# Side-chain replacements in a nanobody against a HesB/YadR/YfhF-family protein

A binder at this site has to satisfy exposed strand backbone, which needs well-placed hydrogen-bond partners, while covering nearby hydrophobic side chains and accommodating several charged ones. The target is a HesB/YadR/YfhF-family protein from Desulfovibrionaceae, and the binder is a nanobody (VHH). Every structure and outcome described here comes from computation, with nothing measured at the bench.

Target sequence: MFTLTVPAAMLDKLRAMLAEEDDGTCVRLREYKHGSGCSSKVILGLGMEEQDMDEDVRVDVEDVPFIAEKDFLVKYGTVFTLSFNDNNEVLLFAEQA

Starting nanobody: EVQLVESGGRLVRTGGSLRLSCAASGRIRSHYTMGWFRQAPGKEREVVAAILWGDGTTWHADFVKGRFTISRDNAKNTVYLQMNSLKPEDTAVYYCAAINALNPEAFDADYWGQGTQVTVSS

Backbone model:
């Protein structure tokens, strides 16, 4: 189980994108690499994928399904916040409750 | 599987303009970010510009702001990079990438093109 604070405008955006996807598509919280070689770093972000019934934990925020792998939740905890930066880019933060 | 093919790279003079194209072989999903990256010899690959396919939101790196513009044509599954006021330091191989991310700085691209060489002469 995890909790996620999502701005209403972001939920609207995600609904519109999910409406174009196949049934069963969810919003995935995950790691991404930024950079290469010795200068690479890890950032958190959102993708869209089908749920893995064995490895994913799912939480619905209103009608929007969010998923995260169990291992991701072990590493980052269970409390997250989504926001927009000044450029309307999605930001995902891991927090402690 | 989606394939990405860049084109349009060539030799241009300082101050010149050039438009790069990146054609996708299949439908680009609305939640994907399409990006232009570049790599000069001996340097790390860097993000130049990106566009979130579904809503058309764009970003441009500060070092190209005002000079380069990313755009798209949904019907043709094609992303463009309009490059103006070119400088010798813009010399690099330019790559197109497709990333399953709403975040433009992700290098975990699912698909990369082969690259197209841009050379800006003095």
């Amino acid at each position: 189980m995890f909790t996620l604070t999502v701005p209403a405008a972001m939920l609207d955006k995600l609904r519109a994108m999910l409406a174009e996807e196949d049934d069963g598509t969810c919003v995935r919280l995950r790691e991404y690499k930024h950079g290469s070689g010795c200068s690479s770093k890890v950032i958190l972000g959102l993708g869209m994928e089908e749920q893995d019934m064995d490895e994913d934990v799912r939480v619905d925020v209103e009608d929007v399904p969010f998923i995260a792998e169990k291992d991701f939740l072990v590493k980052y905890g269970t409390v997250f916040t989504l926001s927009f930066n000044d450029n309307n880019e999605v930001l995902l933060f891991a927090e402690q409750a | 599987e989606v394939q990405l093919v860049e084109s349009g790279g060539r030799l241009v003079r300082t101050g010149g303009s050039l438009r790069l194209s990146c054609a996708a072989s299949g439908r680009i999903r609305s939640h994907y970010t399409m990006g232009w990256f570049r790599q000069a010899p001996g340097k790390e690959r860097e993000v130049v510009a990106a566009i979130l396919w579904g809503d058309g939101t764009t970003w441009h790196a500060d070092f190209v702001k005002g000079r380069f513009t990313i755009s798209r044509d949904n019907a043709k599954n094609t992303v463009y990079l309009q490059m103006n006021s070119l400088k010798p330091e813009d010399t690099a191989v330019y790559y197109c990438a497709a990333i399953n991310a709403l975040n433009p700085e992700a290098f975990d691209a699912d698909y990369w093109g082969q690259g197209t060489q841009v050379t800006v002469s003095s």

Numbering is sequential along each chain and follows no antibody scheme. In the starting model, the binder's CDR3 lies against the target strands carrying Y32 to H34 and L46 to M48, and also reaches target M17 and E89. CDR1 meets target E20 and E21, while D55 in CDR2 pairs with target K13. Each mutant is made from, and compared with, the best design so far, called the reference.

## D108I

With D108I in CDR3, predicted affinity falls sharply. The aspartate forms a salt bridge with target R30 and a hydrogen bond to the backbone of target K33. Isoleucine still rests against target Y32 and K33 but can make neither polar interaction, which suggests that packing alone is insufficient here.

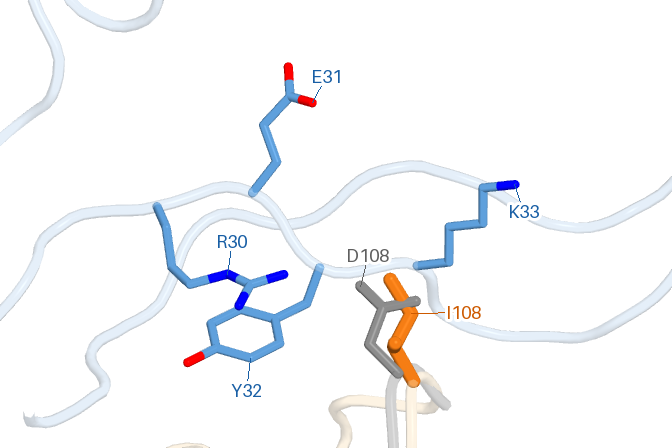
D108I beside target R30, E31, Y32 and K33, with the old side chain in gray, the new one in orange and target residues in blue. Each close-up shows one of several predicted models, with close polar atoms joined by dashes; only those that persist from model to model count as bonds in the text.

## N100Y

The CDR3 mutant N100Y comes out far behind in the prediction. Asparagine links the target strands, hydrogen-bonding to the M48 backbone and, through its own backbone, to Y32. The tyrosine mutant cannot be placed reliably, so its contacts are unknown. The ring may simply be too large for this space.

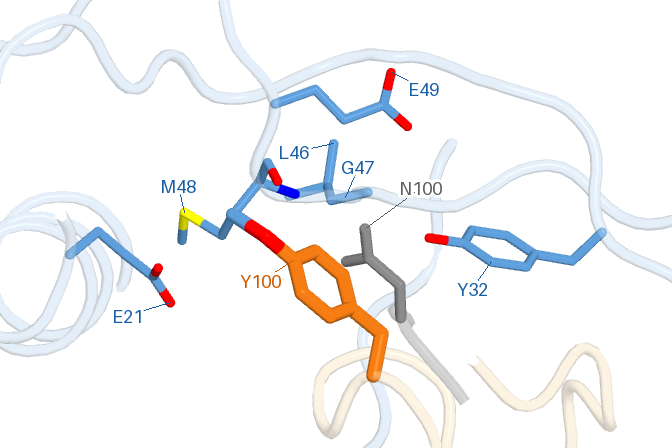
N100Y with target E21, Y32 and L46 to E49.

## N103F and D108G

Together, N103F and D108G are predicted to impair binding. Binder N103 hydrogen-bonds to the backbone of target L44, L46 and V90, whereas phenylalanine only lies against target G45, L46 and V90. Glycine at 108 gives up the salt bridge to target R30 and makes a main-chain bond with target K33, while binder F107 loses its own. Extra packing elsewhere in CDR3 apparently fails to compensate, although the cost cannot be assigned to either replacement.

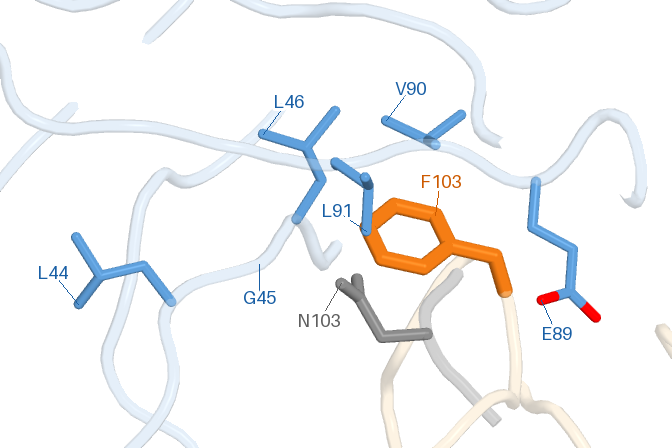
N103F with target L44 to L46 and E89 to L91.

## A106D

A106D leaves predicted affinity about the same. Alanine touches target Y32, while aspartate sits against target H34 and makes a main-chain bond with G35. Binder I99 and F107 take up contact with target Y32, but binder N103 and E105 lose hydrogen bonds. These changes may offset one another, and the starting design remains the reference.

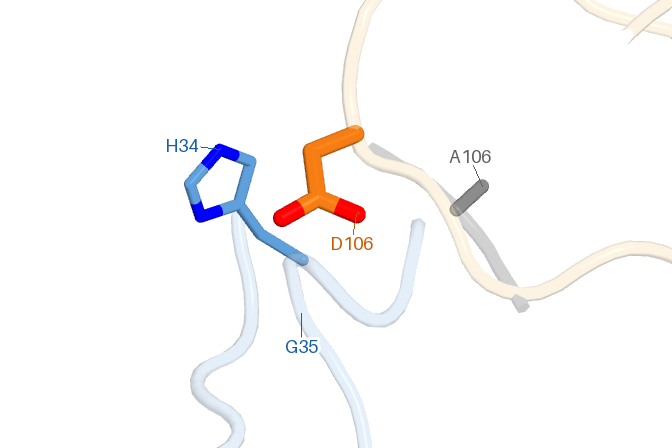
A106D with target H34 and G35, the old binder superposed on the new pose.

## L102H

L102H is predicted to impair binding severely. Leucine nestles against target M17 and L46, and its main chain pairs with that of L46. The model gives no trustworthy arrangement for the histidine mutant. A plausible reason is that a flat, polar imidazole suits this hydrophobic patch poorly.

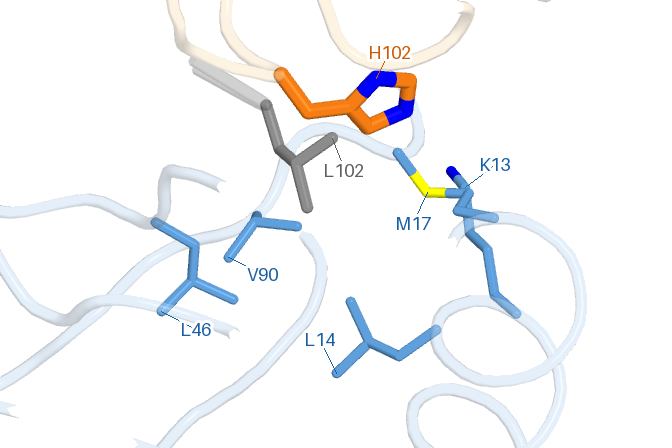
L102H with target K13, L14, M17, L46 and V90.

## L102I

L102I comes out ahead in the prediction and becomes the reference. Isoleucine preserves the contacts with target M17 and L46, including the main-chain bond. The differences lie elsewhere: binder T57, W59 and I99 gain packing against target E89, H34 and Y32, respectively, while hydrogen bonds to target V90 and K33 disappear. The altered branching may reseat the loop, but the residue's own contacts do not explain the gain.

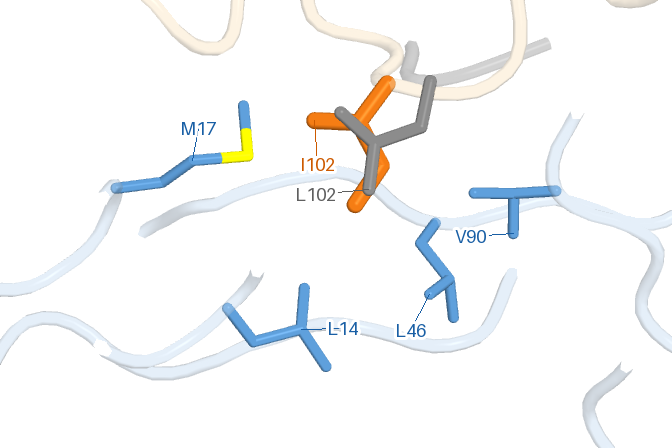
L102I with target L14, M17, L46 and V90.

## E105R

The CDR3 replacement E105R comes out roughly level in the prediction and is not kept. Glutamate places a negative charge near target E89, and arginine turns that pairing into a salt bridge. However, the position loses its backbone hydrogen bond to target H34 and its contact with target I43, which may cancel the electrostatic benefit.

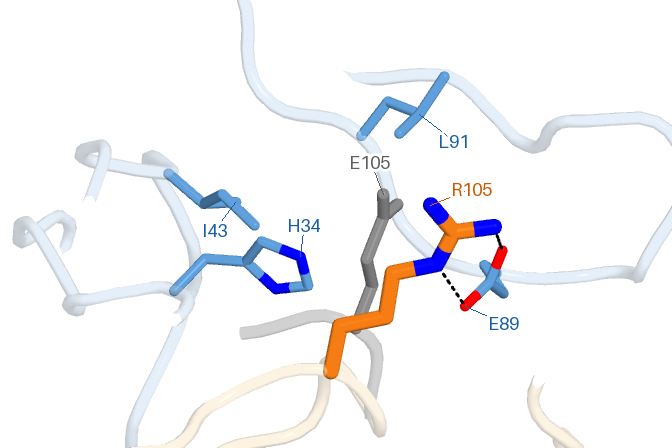
E105R with target H34, I43, E89 and L91.

## F107H

Predicted affinity rises with F107H, which joins I102 in the reference. At this CDR3 position, phenylalanine only grazes target K33 and H34. Histidine lies against H34, hydrogen-bonds to the backbone of target G35 and restores main-chain pairing with K33. Binder I102 and N103 also gain contact with target V90. A smaller ring with polar nitrogens seems well suited to this stretch of exposed backbone.

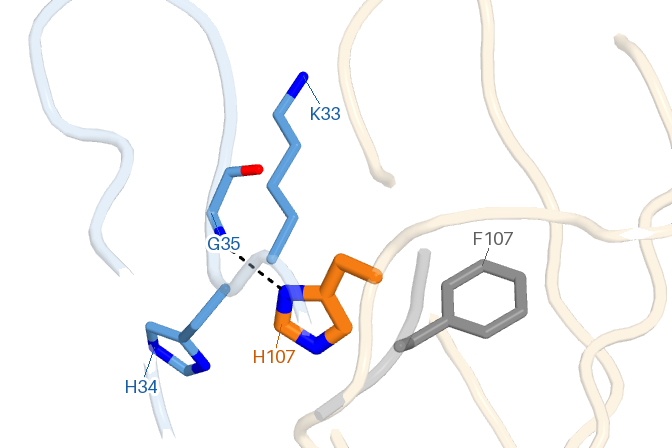
F107H with target K33, H34 and G35.

## H107L

The H107L mutant falls behind in the prediction. Leucine keeps the main-chain bond with target K33 but loses both the packing against target H34 and the hydrogen bond to G35. Together with the phenylalanine result, this suggests that histidine supplies something that hydrophobic bulk and main-chain pairing do not.

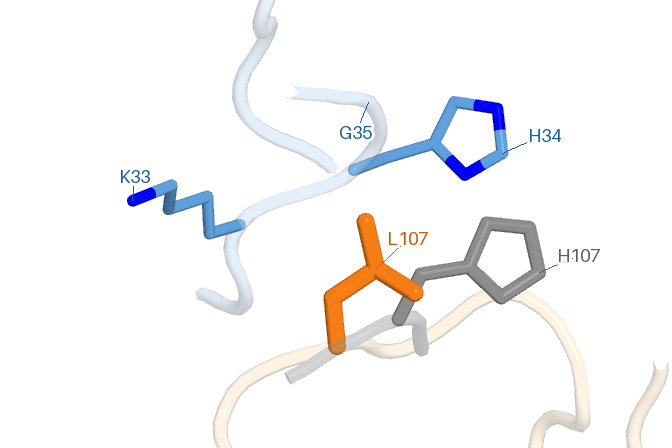
H107L with target K33, H34 and G35.

## N100M

N100M is predicted to impair binding. The backbone hydrogen bond to target Y32 survives, but the bond to the target M48 backbone is lost along with the amide. Methionine's flexibility may explain why this mutant retains a defined pose where the tyrosine mutant does not, yet its thioether is a poor substitute in hydrogen bonding.

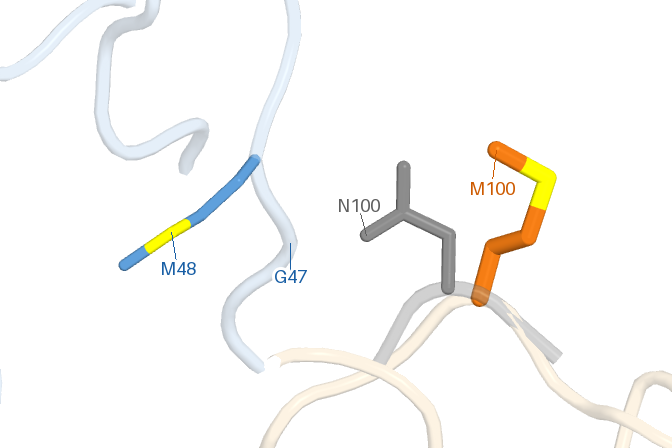
N100M with target G47 and M48.

## I102L and E105R

Combining I102L with E105R is predicted to improve binding, and the reference now carries L102, R105 and H107. The restored leucine keeps target M17 and L46 and trades contact with V90 for G47 and M48. Arginine replaces the like-charge pairing at target E89 with a salt bridge, this time retaining the backbone bond to target H34.

Neither residue is favored in the earlier single comparisons, both made with F107 in the binder. H107 may hold the loop in a way that lets them contribute, or they may depend on each other. This mutant does not separate their effects.

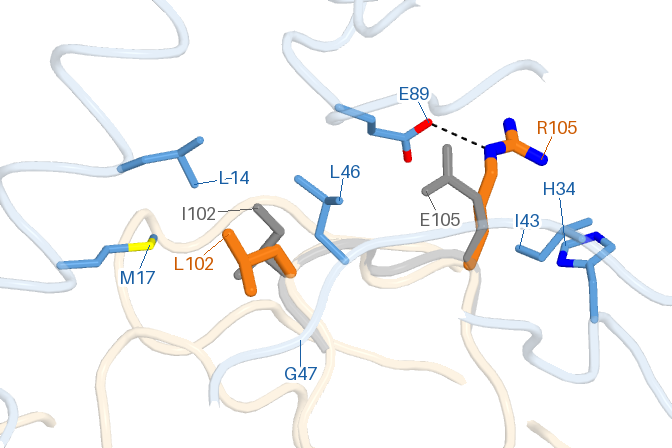
I102L and E105R with target L14, M17, H34, I43, L46, G47 and E89.

## R105K

Predicted affinity falls with R105K. Lysine reproduces arginine's backbone bond to target H34, its packing against H34 and E89, and its salt bridge. Only a distant contact, between binder R29 and target E21, is lost. The contacts therefore offer little explanation, although arginine's broad, planar guanidinium may fit better than a compact ammonium group.

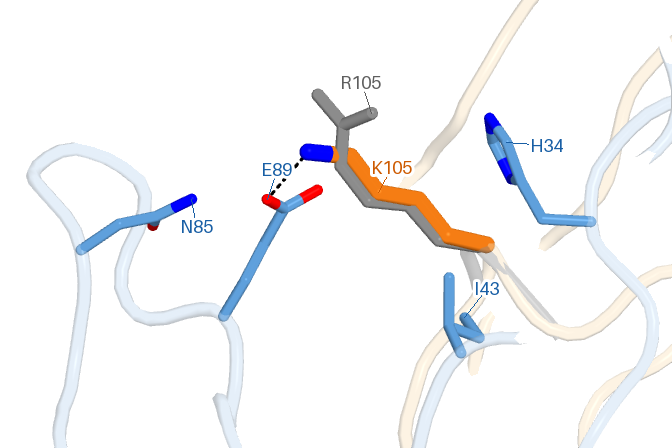
R105K with target H34, I43, N85 and E89.

## N100D and R105W

The mutant carrying N100D and R105W comes out far behind in the prediction. Aspartate keeps the hydrogen bonds to target Y32 and M48 and touches G47, but brings a negative charge close to target E49. Tryptophan lies against target I43 and E89 and cannot form arginine's salt bridge. Both replacements plausibly worsen the charge match with these acidic residues, and their shares of the loss are unknown.

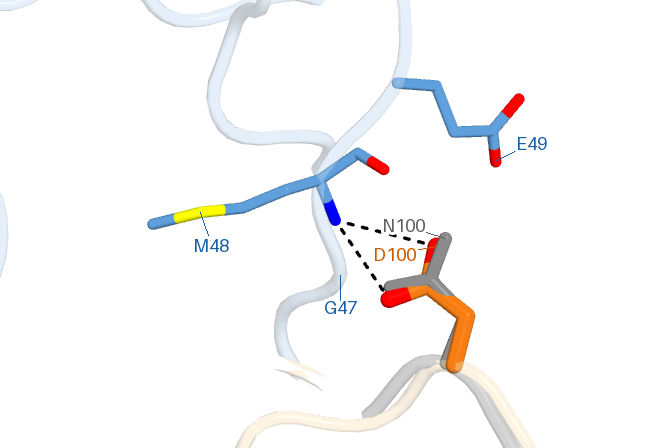
N100D with target G47, M48 and E49.

## R105D

R105D causes a large fall in predicted affinity. Only the backbone bond to target H34 remains, while the salt bridge to target E89 and the packing against H34 and E89 vanish. Aspartate probably suffers both from its short reach and from carrying the same charge as E89.

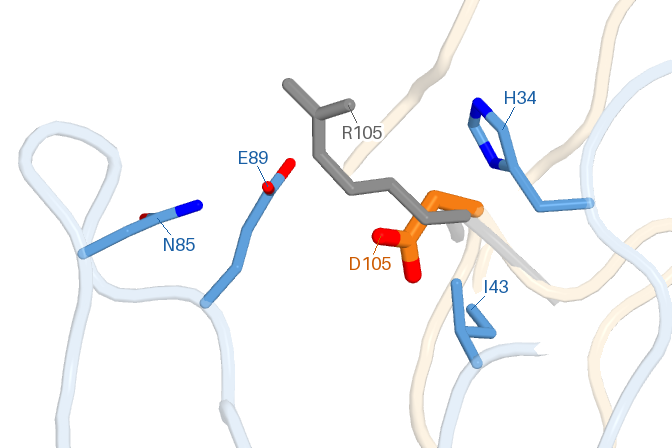
R105D with target H34, I43, N85 and E89.

## L102V

L102V is predicted to impair binding greatly. Valine retains target M17, L46 and the main-chain bond, but no longer reaches target G47 or M48. Binder V47 also loses its backbone bond to target S36. Isoleucine fares well in an earlier reference without touching G47 or M48, so those contacts are unlikely to be the whole explanation. Valine, a carbon smaller than either leucine or isoleucine, may underfill the patch.

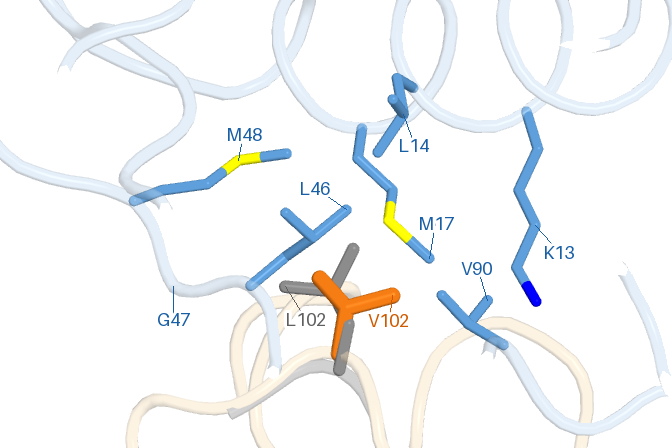
L102V with target K13, L14, M17, L46 to M48 and V90.

## H31M and T58H

With H31M in CDR1 and T58H in CDR2, predicted affinity falls steeply. Binder H31 hydrogen-bonds to target E21 and touches E21 and M48. Methionine loses E21 and spreads across target M17, V27 and L46 to M48. Position 58 goes from a marginal contact with target E89 to no consistent contact.

The pose shifts, creating CDR1 contacts with target D22 and T25 but separating binder S30 from target E20, and binder V47 from target G35 and S36. The added hydrophobic contact may come at the cost of the wider fit, though neither replacement is tested alone.

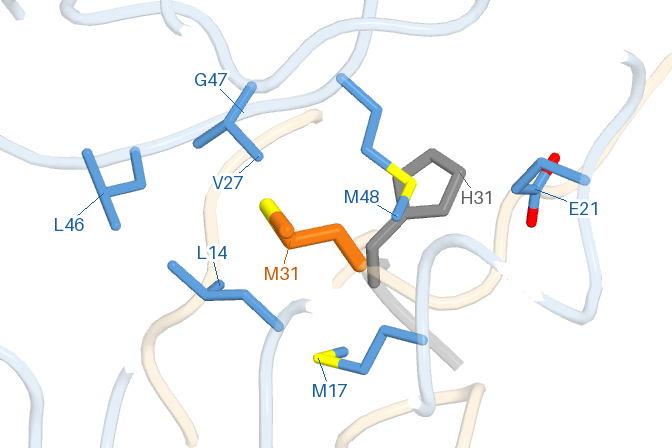
H31M with target L14, M17, E21, V27 and L46 to M48.

## S30G and A101G

S30G in CDR1, paired with A101G in CDR3, comes out far behind in the prediction. Serine's hydrogen bond to target E20 and alanine's packing against target Y32 both disappear, leaving the glycines in only slight contact. Binder V47 also loses target G35 and S36, and new contacts from binder H31, L52 and W59 do not make up the difference. Glycine may additionally loosen the loops, but which replacement matters more is unresolved.

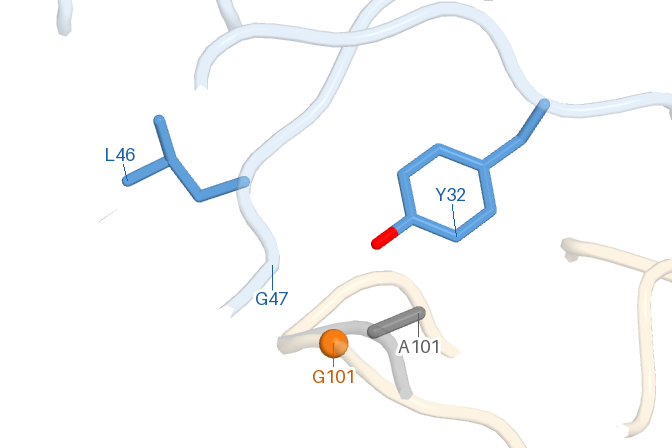
A101G with target Y32, L46 and G47.

## L52V

Predicted binding is essentially unchanged by L52V in CDR2, and the reference keeps leucine. That side chain only brushes target K13 and M17, and valine makes no lasting contact. Apart from small packing changes elsewhere, little differs, consistent with a position at the margin of the interface.

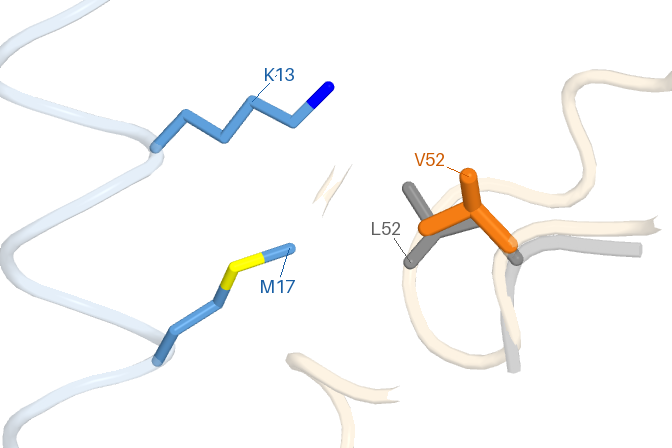
L52V with target K13 and M17.

## The design carrying E105R and F107H

The best design overall is the reference produced by I102L and E105R, and it comes out far ahead of the start in the prediction, with a confidently modelled interface. Because position 102 returns to leucine, it differs from the starting nanobody only by E105R and F107H.

Final nanobody: EVQLVESGGRLVRTGGSLRLSCAASGRIRSHYTMGWFRQAPGKEREVVAAILWGDGTTWHADFVKGRFTISRDNAKNTVYLQMNSLKPEDTAVYYCAAINALNPRAHDADYWGQGTQVTVSS

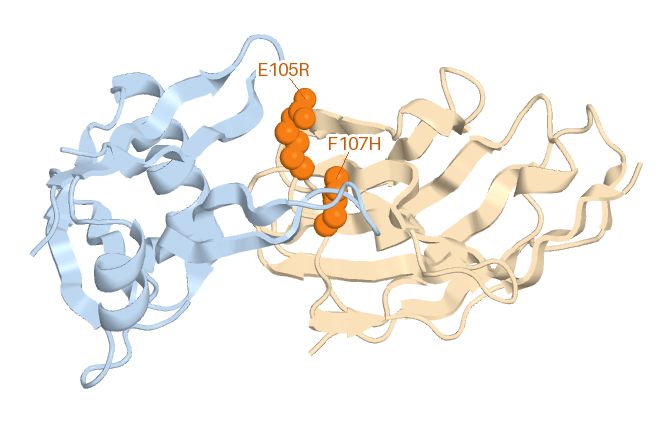
The whole final complex, with the target in pale blue, the binder in pale orange and the side chains changed by E105R and F107H as orange spheres.

## What this target wants from a binder

The predictions favor a CDR3 that hydrogen-bonds along the target backbone around an aliphatic anchor. That anchor is binder position 102, against target M17 and L46, where leucine or isoleucine is preferred depending on the surrounding sequence. A neutral amide suits position 100, which bridges target Y32 and M48, and histidine suits position 107, beside target K33 to G35. Alongside L102 and H107, arginine is the best residue tried at 105, facing target E89. Aspartate is favored at 108, where it still bonds to the target K33 backbone in the final model, although the initial salt bridge to R30 is absent.

The predictions also support keeping binder S30 and H31 against target E20 and E21, A101 against target Y32, and N103 against the target backbone, though this evidence comes from paired replacements. Binder positions 52 and 106 tolerate the replacement tried at each.

The predictions disfavor histidine or the smaller valine at 102, hydrophobic side chains in place of the hydrogen-bonding ones at 100, 107 and 108, and aspartate at 105, where even lysine falls short of arginine. Negative charge near target E49 is also suspect. At this site, added nonpolar surface generally fails to repay the loss of a well-placed polar contact.